The starting design was a 67-residue minibinder whose two helices lay against a DUF4823 domain-containing protein from Aliarcobacter cryaerophilus. The structures and binding effects described here, however plausible, were computed and never measured.

Target sequence: MRTLLLTILTIFIFTGCYFEKHNVEKSKDHTYLPLKEKEKIFISLPDDGQYGNINYKNSGFEVANSIKINVFQYSKDIEIGQKVLTLDEAISYAKSISASYLYYPTILHWEDRNTAWSGVPDKVNINISVIDVLLNKEVSSIDIKSNSSYWTLSNASPKELIDEPISKYINTLYNKQ

Starting binder sequence: NEENERALREIEDLLEKAARAYQRYLYYKNNPGSSEAEIEEAYREYEYYYERAQRARRRLQRRLQQQ

Predicted starting complex, target first:
């Protein structure tokens, strides 16, 4: 039993490192149940990202919108919050509109290069918590750490760094393996 | 209130049973030695408990909207 538990923990750590090119993901699944499609969804608006003295206007909306775009194939009834709320406020609002699930993203790090020739890679670190609104329980969460790489000669923006890992995560929420 | 808490616990209990059945479904589905009957039975059990949980959820939501 302890050996199996240790093996499972090791596998989760390695999965978190799988996205070497631009992404490192670590997720938690508390229910092991697929999310129900065609439910009403509320997506909270996170605070915009910061790096040093720079505030990246609209980065919060870009994260929320990336979630919306990827949820849309599973549910059409989606609302993005119009102001930044605490988790408790977001849960209360989600209840008031009869949403079934709340996506509560947080931007932990957002580093956007000023120019392509600056030599500083783009870096993003976000957390997404998915909550069953009626039960007031987190059903899943993910930490996403994404970097652009000098080696690819790619001019990836922070938005491009988040779309793929968010897409993969949301597909996993609806399609368990 | 006490009635609402009991309803939430019932929903959670039904979802836990659904999750256990779903885990068995995945185990059988991914195991070459499993029969189609085992896979189908596990999936039906998941659906049974999940639909019961959803009905209990709708009852509670309706009650909360009236109050």

In the binder's first helix, Leu8, Ile11 and Glu12 rested against target Leu135, and Glu12 formed a salt bridge with Lys137. Further along, binder Leu15, Ala19, Tyr22, Gln23 and Leu26 met the target's Tyr32–Pro34 loop and its terminal Lys176 and Gln177. In the second helix, binder Tyr46 and Tyr50 lay against target Leu33 and Lys36, respectively. Binder Arg57 paired with target Asp132 and joined Leu60 and Gln61 around target Leu134. Every edit below was made in the binder and judged against the best design so far.

In the first trial, Ala19Tyr/Leu26Ala/Leu64Ala sharply lowered predicted affinity. Ala19 had sat against target Leu33, Leu26 against Lys176 and Gln177, and Leu64 had only grazed Leu134. The variant could not be placed reliably on the target. Crowding at position 19 and lost nonpolar surface at 26 were both possible causes.

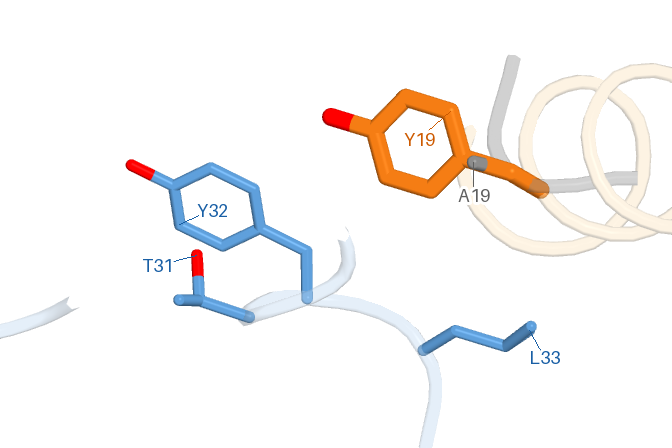
Ala19Tyr beside target Thr31, Tyr32 and Leu33, with the old side chain gray, the new one orange and target residues blue. Here and below, any dashes link polar atoms that lie close in one sampled model; only those that persist from model to model count as bonds in the text.

For Leu26Gln/Ser35Asp/Gln54Tyr, the computed verdict was beneficial. Gln54 had hardly reached target Glu39, whereas Tyr54 lay against Lys36 and Glu39 and hydrogen-bonded to Tyr101. A tyrosine ring can cover the nonpolar stems of charged side chains while its hydroxyl finds a polar partner. Gln26 traded leucine's packing for a hydrogen bond to the backbone of target Lys176, and Asp35, in the binder's loop, made no lasting contact. Either new interaction could have helped, and all three edits were carried forward.

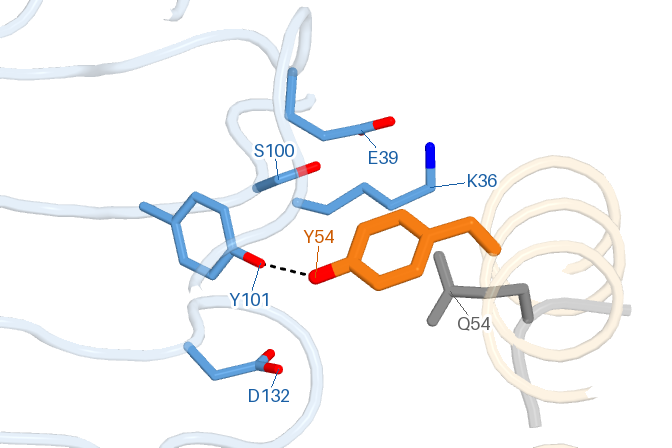
Gln54Tyr with target Lys36, Glu39, Ser100, Tyr101 and Asp132.

It seemed that Gln23Asp/Arg57Phe left predicted affinity far lower. Phe57 still touched target Leu134 but could not replace arginine's salt bridge to Asp132. The binder adopted a different pose, with Asp23 pairing with target Lys137 where Gln23 had rested on Tyr32. The new salt bridge thus belonged to a rearranged complex and was no addition to the old interface.

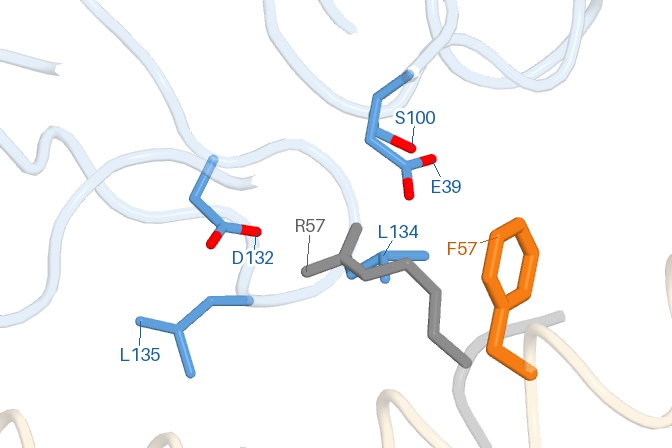
Arg57Phe with target Glu39, Ser100, Asp132, Leu134 and Leu135.

With Tyr54Trp/Arg57Pro, modelled affinity fell steeply, and no dependable pose emerged. Tryptophan lacked the hydroxyl that Tyr54 had offered target Tyr101. Proline removed the charge facing Asp132 and, having no backbone NH, may also have distorted the second helix.

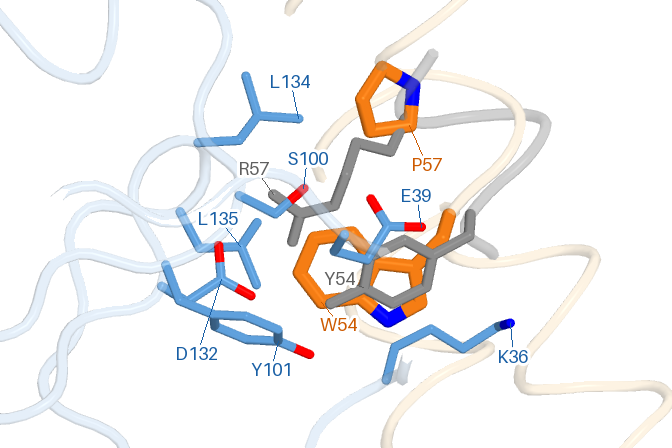
Tyr54Trp/Arg57Pro laid onto the earlier design's pose, near target Lys36, Glu39, Tyr101, Asp132 and Leu134.

Glu12Asp/Tyr50His/Arg57Tyr was a heavy loser for predicted binding, again without a trustworthy pose. Glu12 had reached target Leu135 and Lys137, while Tyr50 had touched Leu33 and Lys36 and hydrogen-bonded to the Pro34 backbone. Both were shortened, but the feature shared with the previous two trials was the loss of Arg57, which cast suspicion on the missing Asp132 salt bridge.

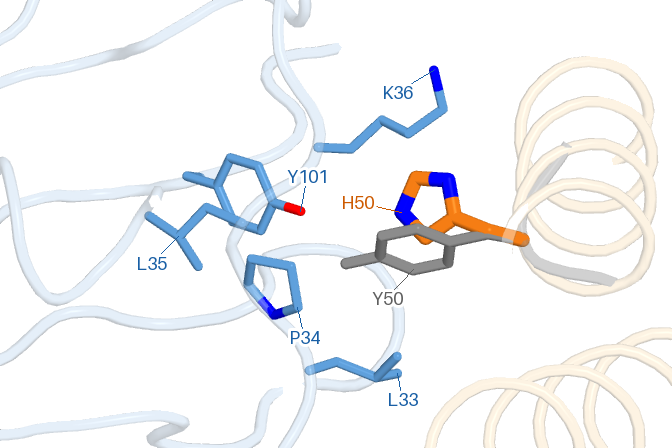
Tyr50His laid onto the earlier design's pose, near target Leu33, Pro34, Lys36 and Tyr101.

Leu15Ala/Ala19Leu/Gln23His greatly reduced computed affinity and left the binder's placement uncertain. Leu15 and Ala19 had both contacted target Leu33, and Gln23 had contacted Tyr32. Moving a leucine one turn along the helix preserved its overall hydrophobicity, but probably spoiled the shape that fitted this loop.

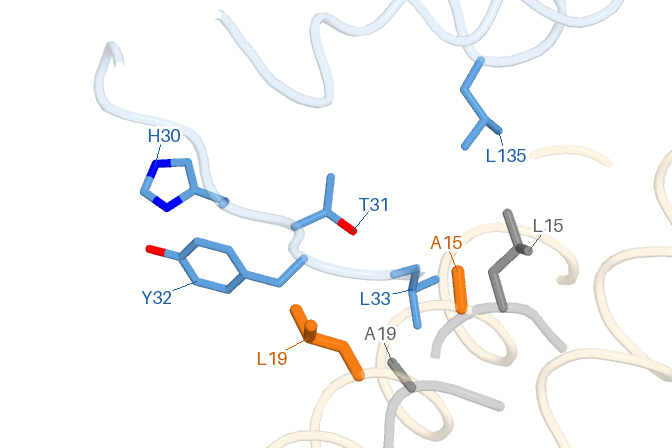
Ala19Leu and Leu15Ala with target His30, Thr31, Tyr32, Leu33 and Leu135.

Glu2Ser/Leu8Lys/Tyr50Asn proved favorable for predicted binding. Position 2 had no steady target contact before or after. Leu8 had by now been touching target Leu134; Lys8 lay against Leu135, as lysine's long hydrocarbon stem allows, and binder Ile11 regained contact there. Asn50 only brushed target Leu33 and Lys36, giving up tyrosine's packing and backbone hydrogen bond. The contacts did not readily explain the gain, but Tyr50 was evidently dispensable. All three edits were kept.

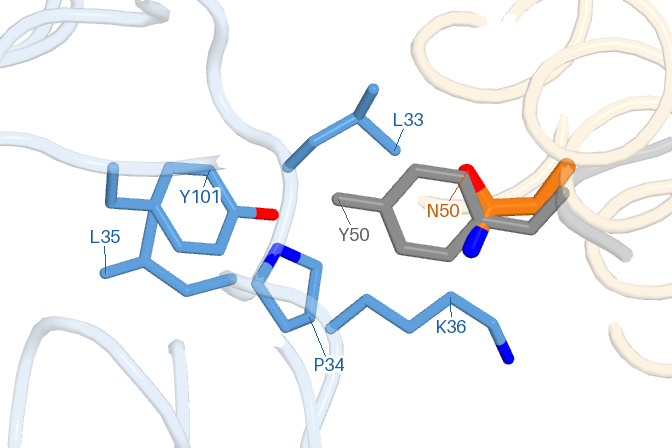
Tyr50Asn with target Leu33, Pro34, Lys36 and Tyr101.

Tyr22Phe/Leu60Val appeared to leave modelled affinity higher. Phe22 kept tyrosine's contacts with target Pro34 and Lys176, suggesting that the ring sufficed without the hydroxyl. Val60 still touched target Leu134, and neighboring binder Gln61 now lay against Ser98 and hydrogen-bonded to its backbone. The smaller valine may have let the helix settle closer, although neither edit was tested alone. Both entered the best design so far.

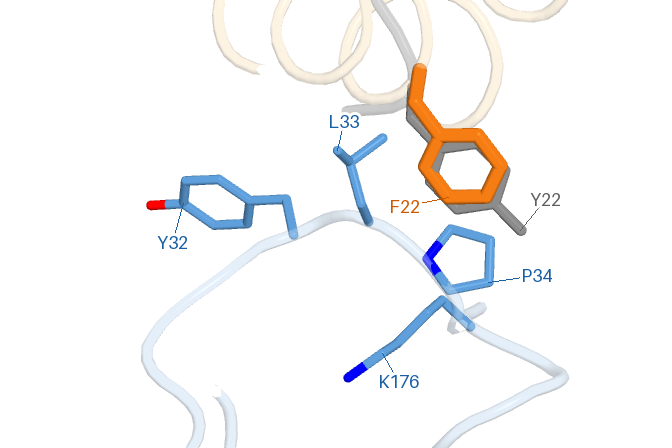
Tyr22Phe with target Tyr32, Leu33, Pro34 and Lys176.

When the binder was modified by Ala19Leu/Tyr54Ile/Gln65Tyr, its predicted affinity dropped sharply. Ile54 retained target Lys36 but lost Glu39 and the hydrogen bond to Tyr101. Tyr65 kept glutamine's hydrogen bond to target Ser98, but not the one to the Ser96 backbone. Leu19 reached Tyr32 as well as Leu33, while binder Phe22 and Gln26 lost hold of target Lys176 and Gln177. The extra bulk at 19 may have shifted the first helix away from the target's tail.

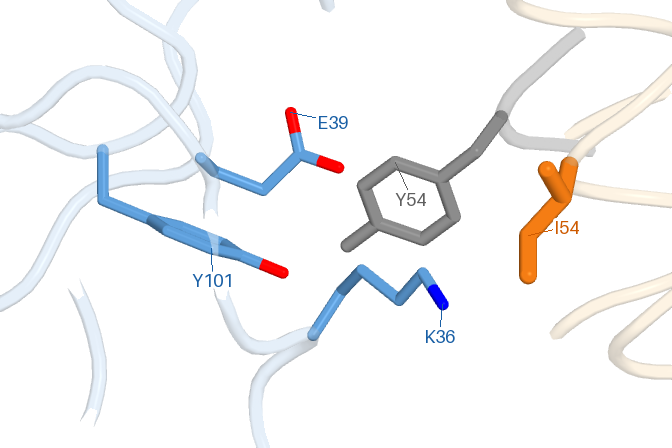
Tyr54Ile with target Lys36, Glu39 and Tyr101.

Phe22Leu/Tyr46Ala/Tyr54His was a clear loser by a wide margin in predicted binding, and gave no reliable pose. Phe22 had covered target Pro34 and Lys176, Tyr46 had met Leu33, and Tyr54 had spanned Lys36, Glu39 and Tyr101. Shrinking all three probably removed too much contact surface, without revealing which mattered most.

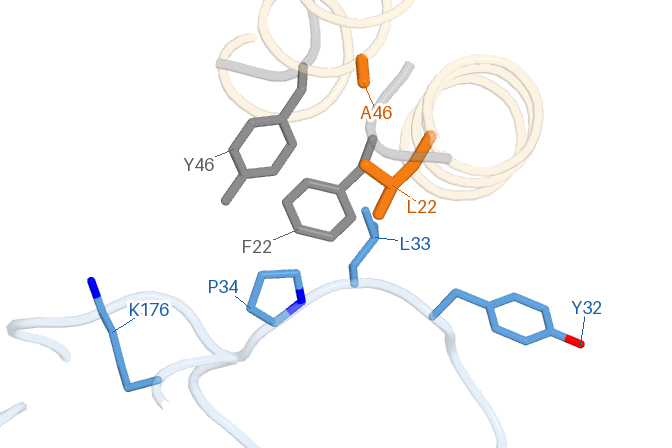
Phe22Leu and Tyr46Ala with target Tyr32, Leu33, Pro34 and Lys176.

Glu12Ser/Ala18Ser/Phe22Tyr kept predicted affinity about the same and was not adopted. Ser18 touched target Leu33 as alanine had, and Tyr22 preserved the contacts with Pro34 and Lys176. Ser12 lost both Leu135 and the Lys137 salt bridge, while binder Gln26 gained a hydrogen bond to the Lys176 backbone. The salt bridge therefore seemed expendable, unless other changes had offset its loss.

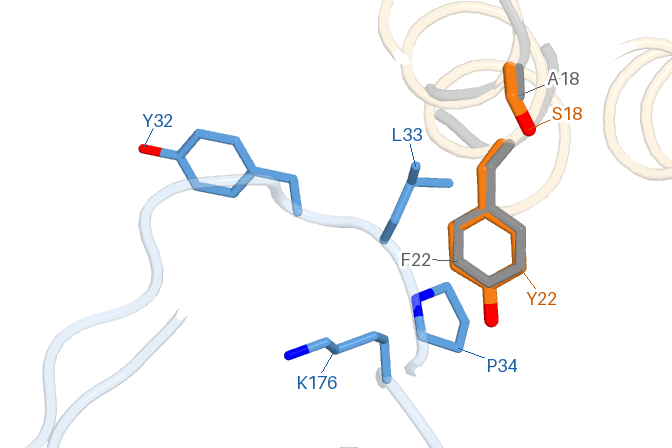
Phe22Tyr and Ala18Ser with target Tyr32, Leu33, Pro34 and Lys176.

The computed verdict on Gln23Lys/Arg57Glu was strongly detrimental, with no credible placement of the binder. Lysine put a charge where Gln23 had met target Tyr32. Glutamate reversed the charge facing target Asp132, likely turning attraction into repulsion, in keeping with the earlier losses when Arg57 was replaced.

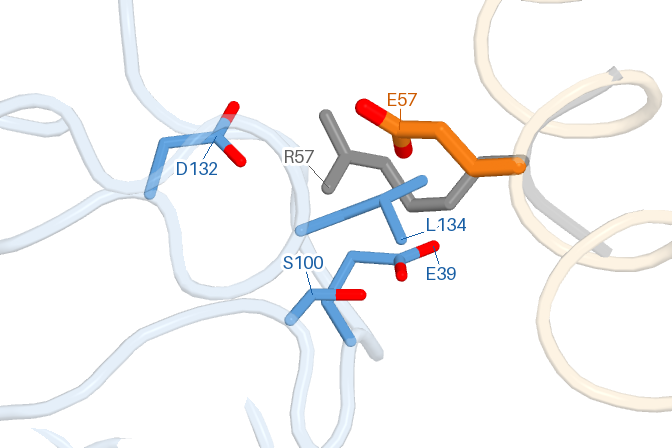
Arg57Glu laid onto the earlier design's pose, near target Glu39, Ser100, Asp132 and Leu134.

It seemed that Ala19Trp/Phe22Met/Gln26Lys left expected affinity lower. Trp19 extended beyond target Leu33 to Thr31 and Tyr32, so a large residue could be accommodated there. However, Met22 kept only Pro34, and Lys26 merely skimmed Asn175 where glutamine had touched Gln177 and hydrogen-bonded to its backbone. As in the Ala19Leu/Tyr54Ile/Gln65Tyr trial, broader contact at 19 came with a weaker hold on the target's tail.

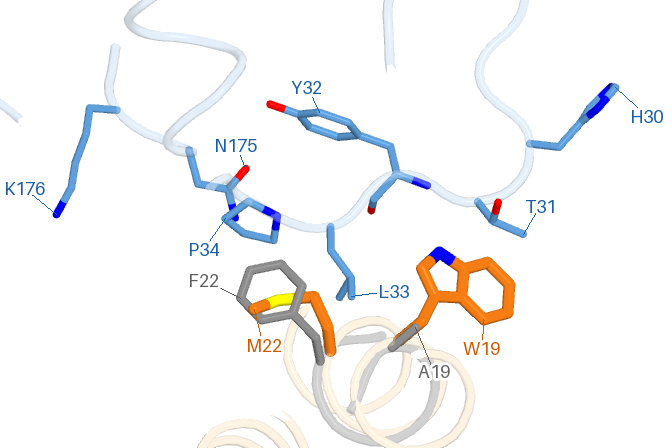
Ala19Trp and Phe22Met with target Thr31, Tyr32, Leu33, Pro34, Asn175 and Lys176.

Through Lys8Arg/Ala18Glu/Arg58Lys, modelled affinity fell a long way. Lys8 had by then been touching target Leu134 and Leu135, close to the like-charged Lys95; Arg8 touched only Leu135. Lys58 preserved arginine's salt bridge to target Glu39. Glu18 still met Leu33 and formed a salt bridge with target Lys36, but binder Glu51 lost its own bridge to that lysine, and binder Leu15 and Tyr46 lost Leu33. The new charge may have exchanged one ion pair for another while disturbing the nonpolar packing.

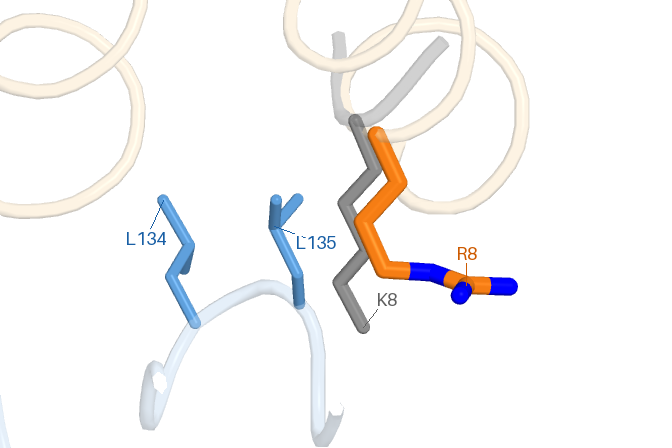
Lys8Arg with target Leu134 and Leu135.

Glu12Asp/Phe22Leu came out a loser for predicted binding. Asp12 kept the salt bridge to target Lys137 but no longer reached Leu135. Leu22 touched target Tyr32, Leu33 and Pro34 while losing Lys176. Since serine at 12 had been tolerated, the missing aromatic ring was the likelier cause, though this was not isolated.

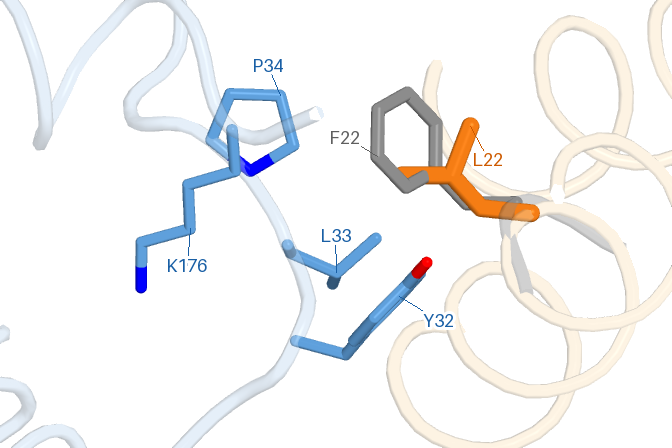
Phe22Leu with target Tyr32, Leu33, Pro34 and Lys176.

The best design overall came from the eighth trial and carried Glu2Ser/Leu8Lys/Tyr22Phe/Leu26Gln/Ser35Asp/Tyr50Asn/Gln54Tyr/Leu60Val. It was predicted to bind far better than the starting design, with a confidently modelled interface.

Final binder sequence: NSENERAKREIEDLLEKAARAFQRYQYYKNNPGSDEAEIEEAYREYEYYNERAYRARRRVQRRLQQQ

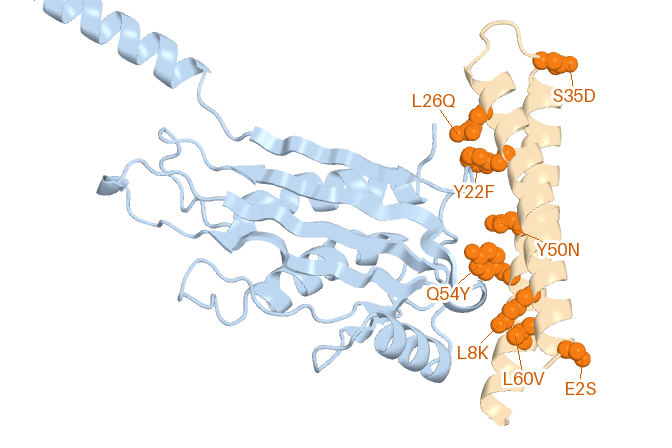
The whole final complex, with the target pale blue, the binder pale orange and side chains that differ from the start shown as orange spheres.

For this target, the predictions favored a nonpolar cradle for its Leu33, made of binder Leu15, Tyr46 and small residues at 18 and 19. They favored an aromatic ring at binder position 22 against target Pro34 and Lys176, with Gln23 beside Tyr32 and Gln26 bonding to the backbone of the target's tail. On the second helix, they favored Tyr54 reaching target Tyr101 and Arg57 pairing with Asp132. Around these, binder Glu51 and Arg58 complemented target Lys36 and Glu39, Gln61 and Gln65 offered hydrogen bonds to Ser96 and Ser98, and Lys8, Ile11 and Val60 covered Leu134 and Leu135. Binder positions 12 and 50 each accepted a smaller polar residue. Because edits always came in groups, the cautions remain inferences: the predictions went against enlarging Ala19, placing a charge at 18, removing the ring at 22, and replacing Gln23, Tyr54 or Arg57.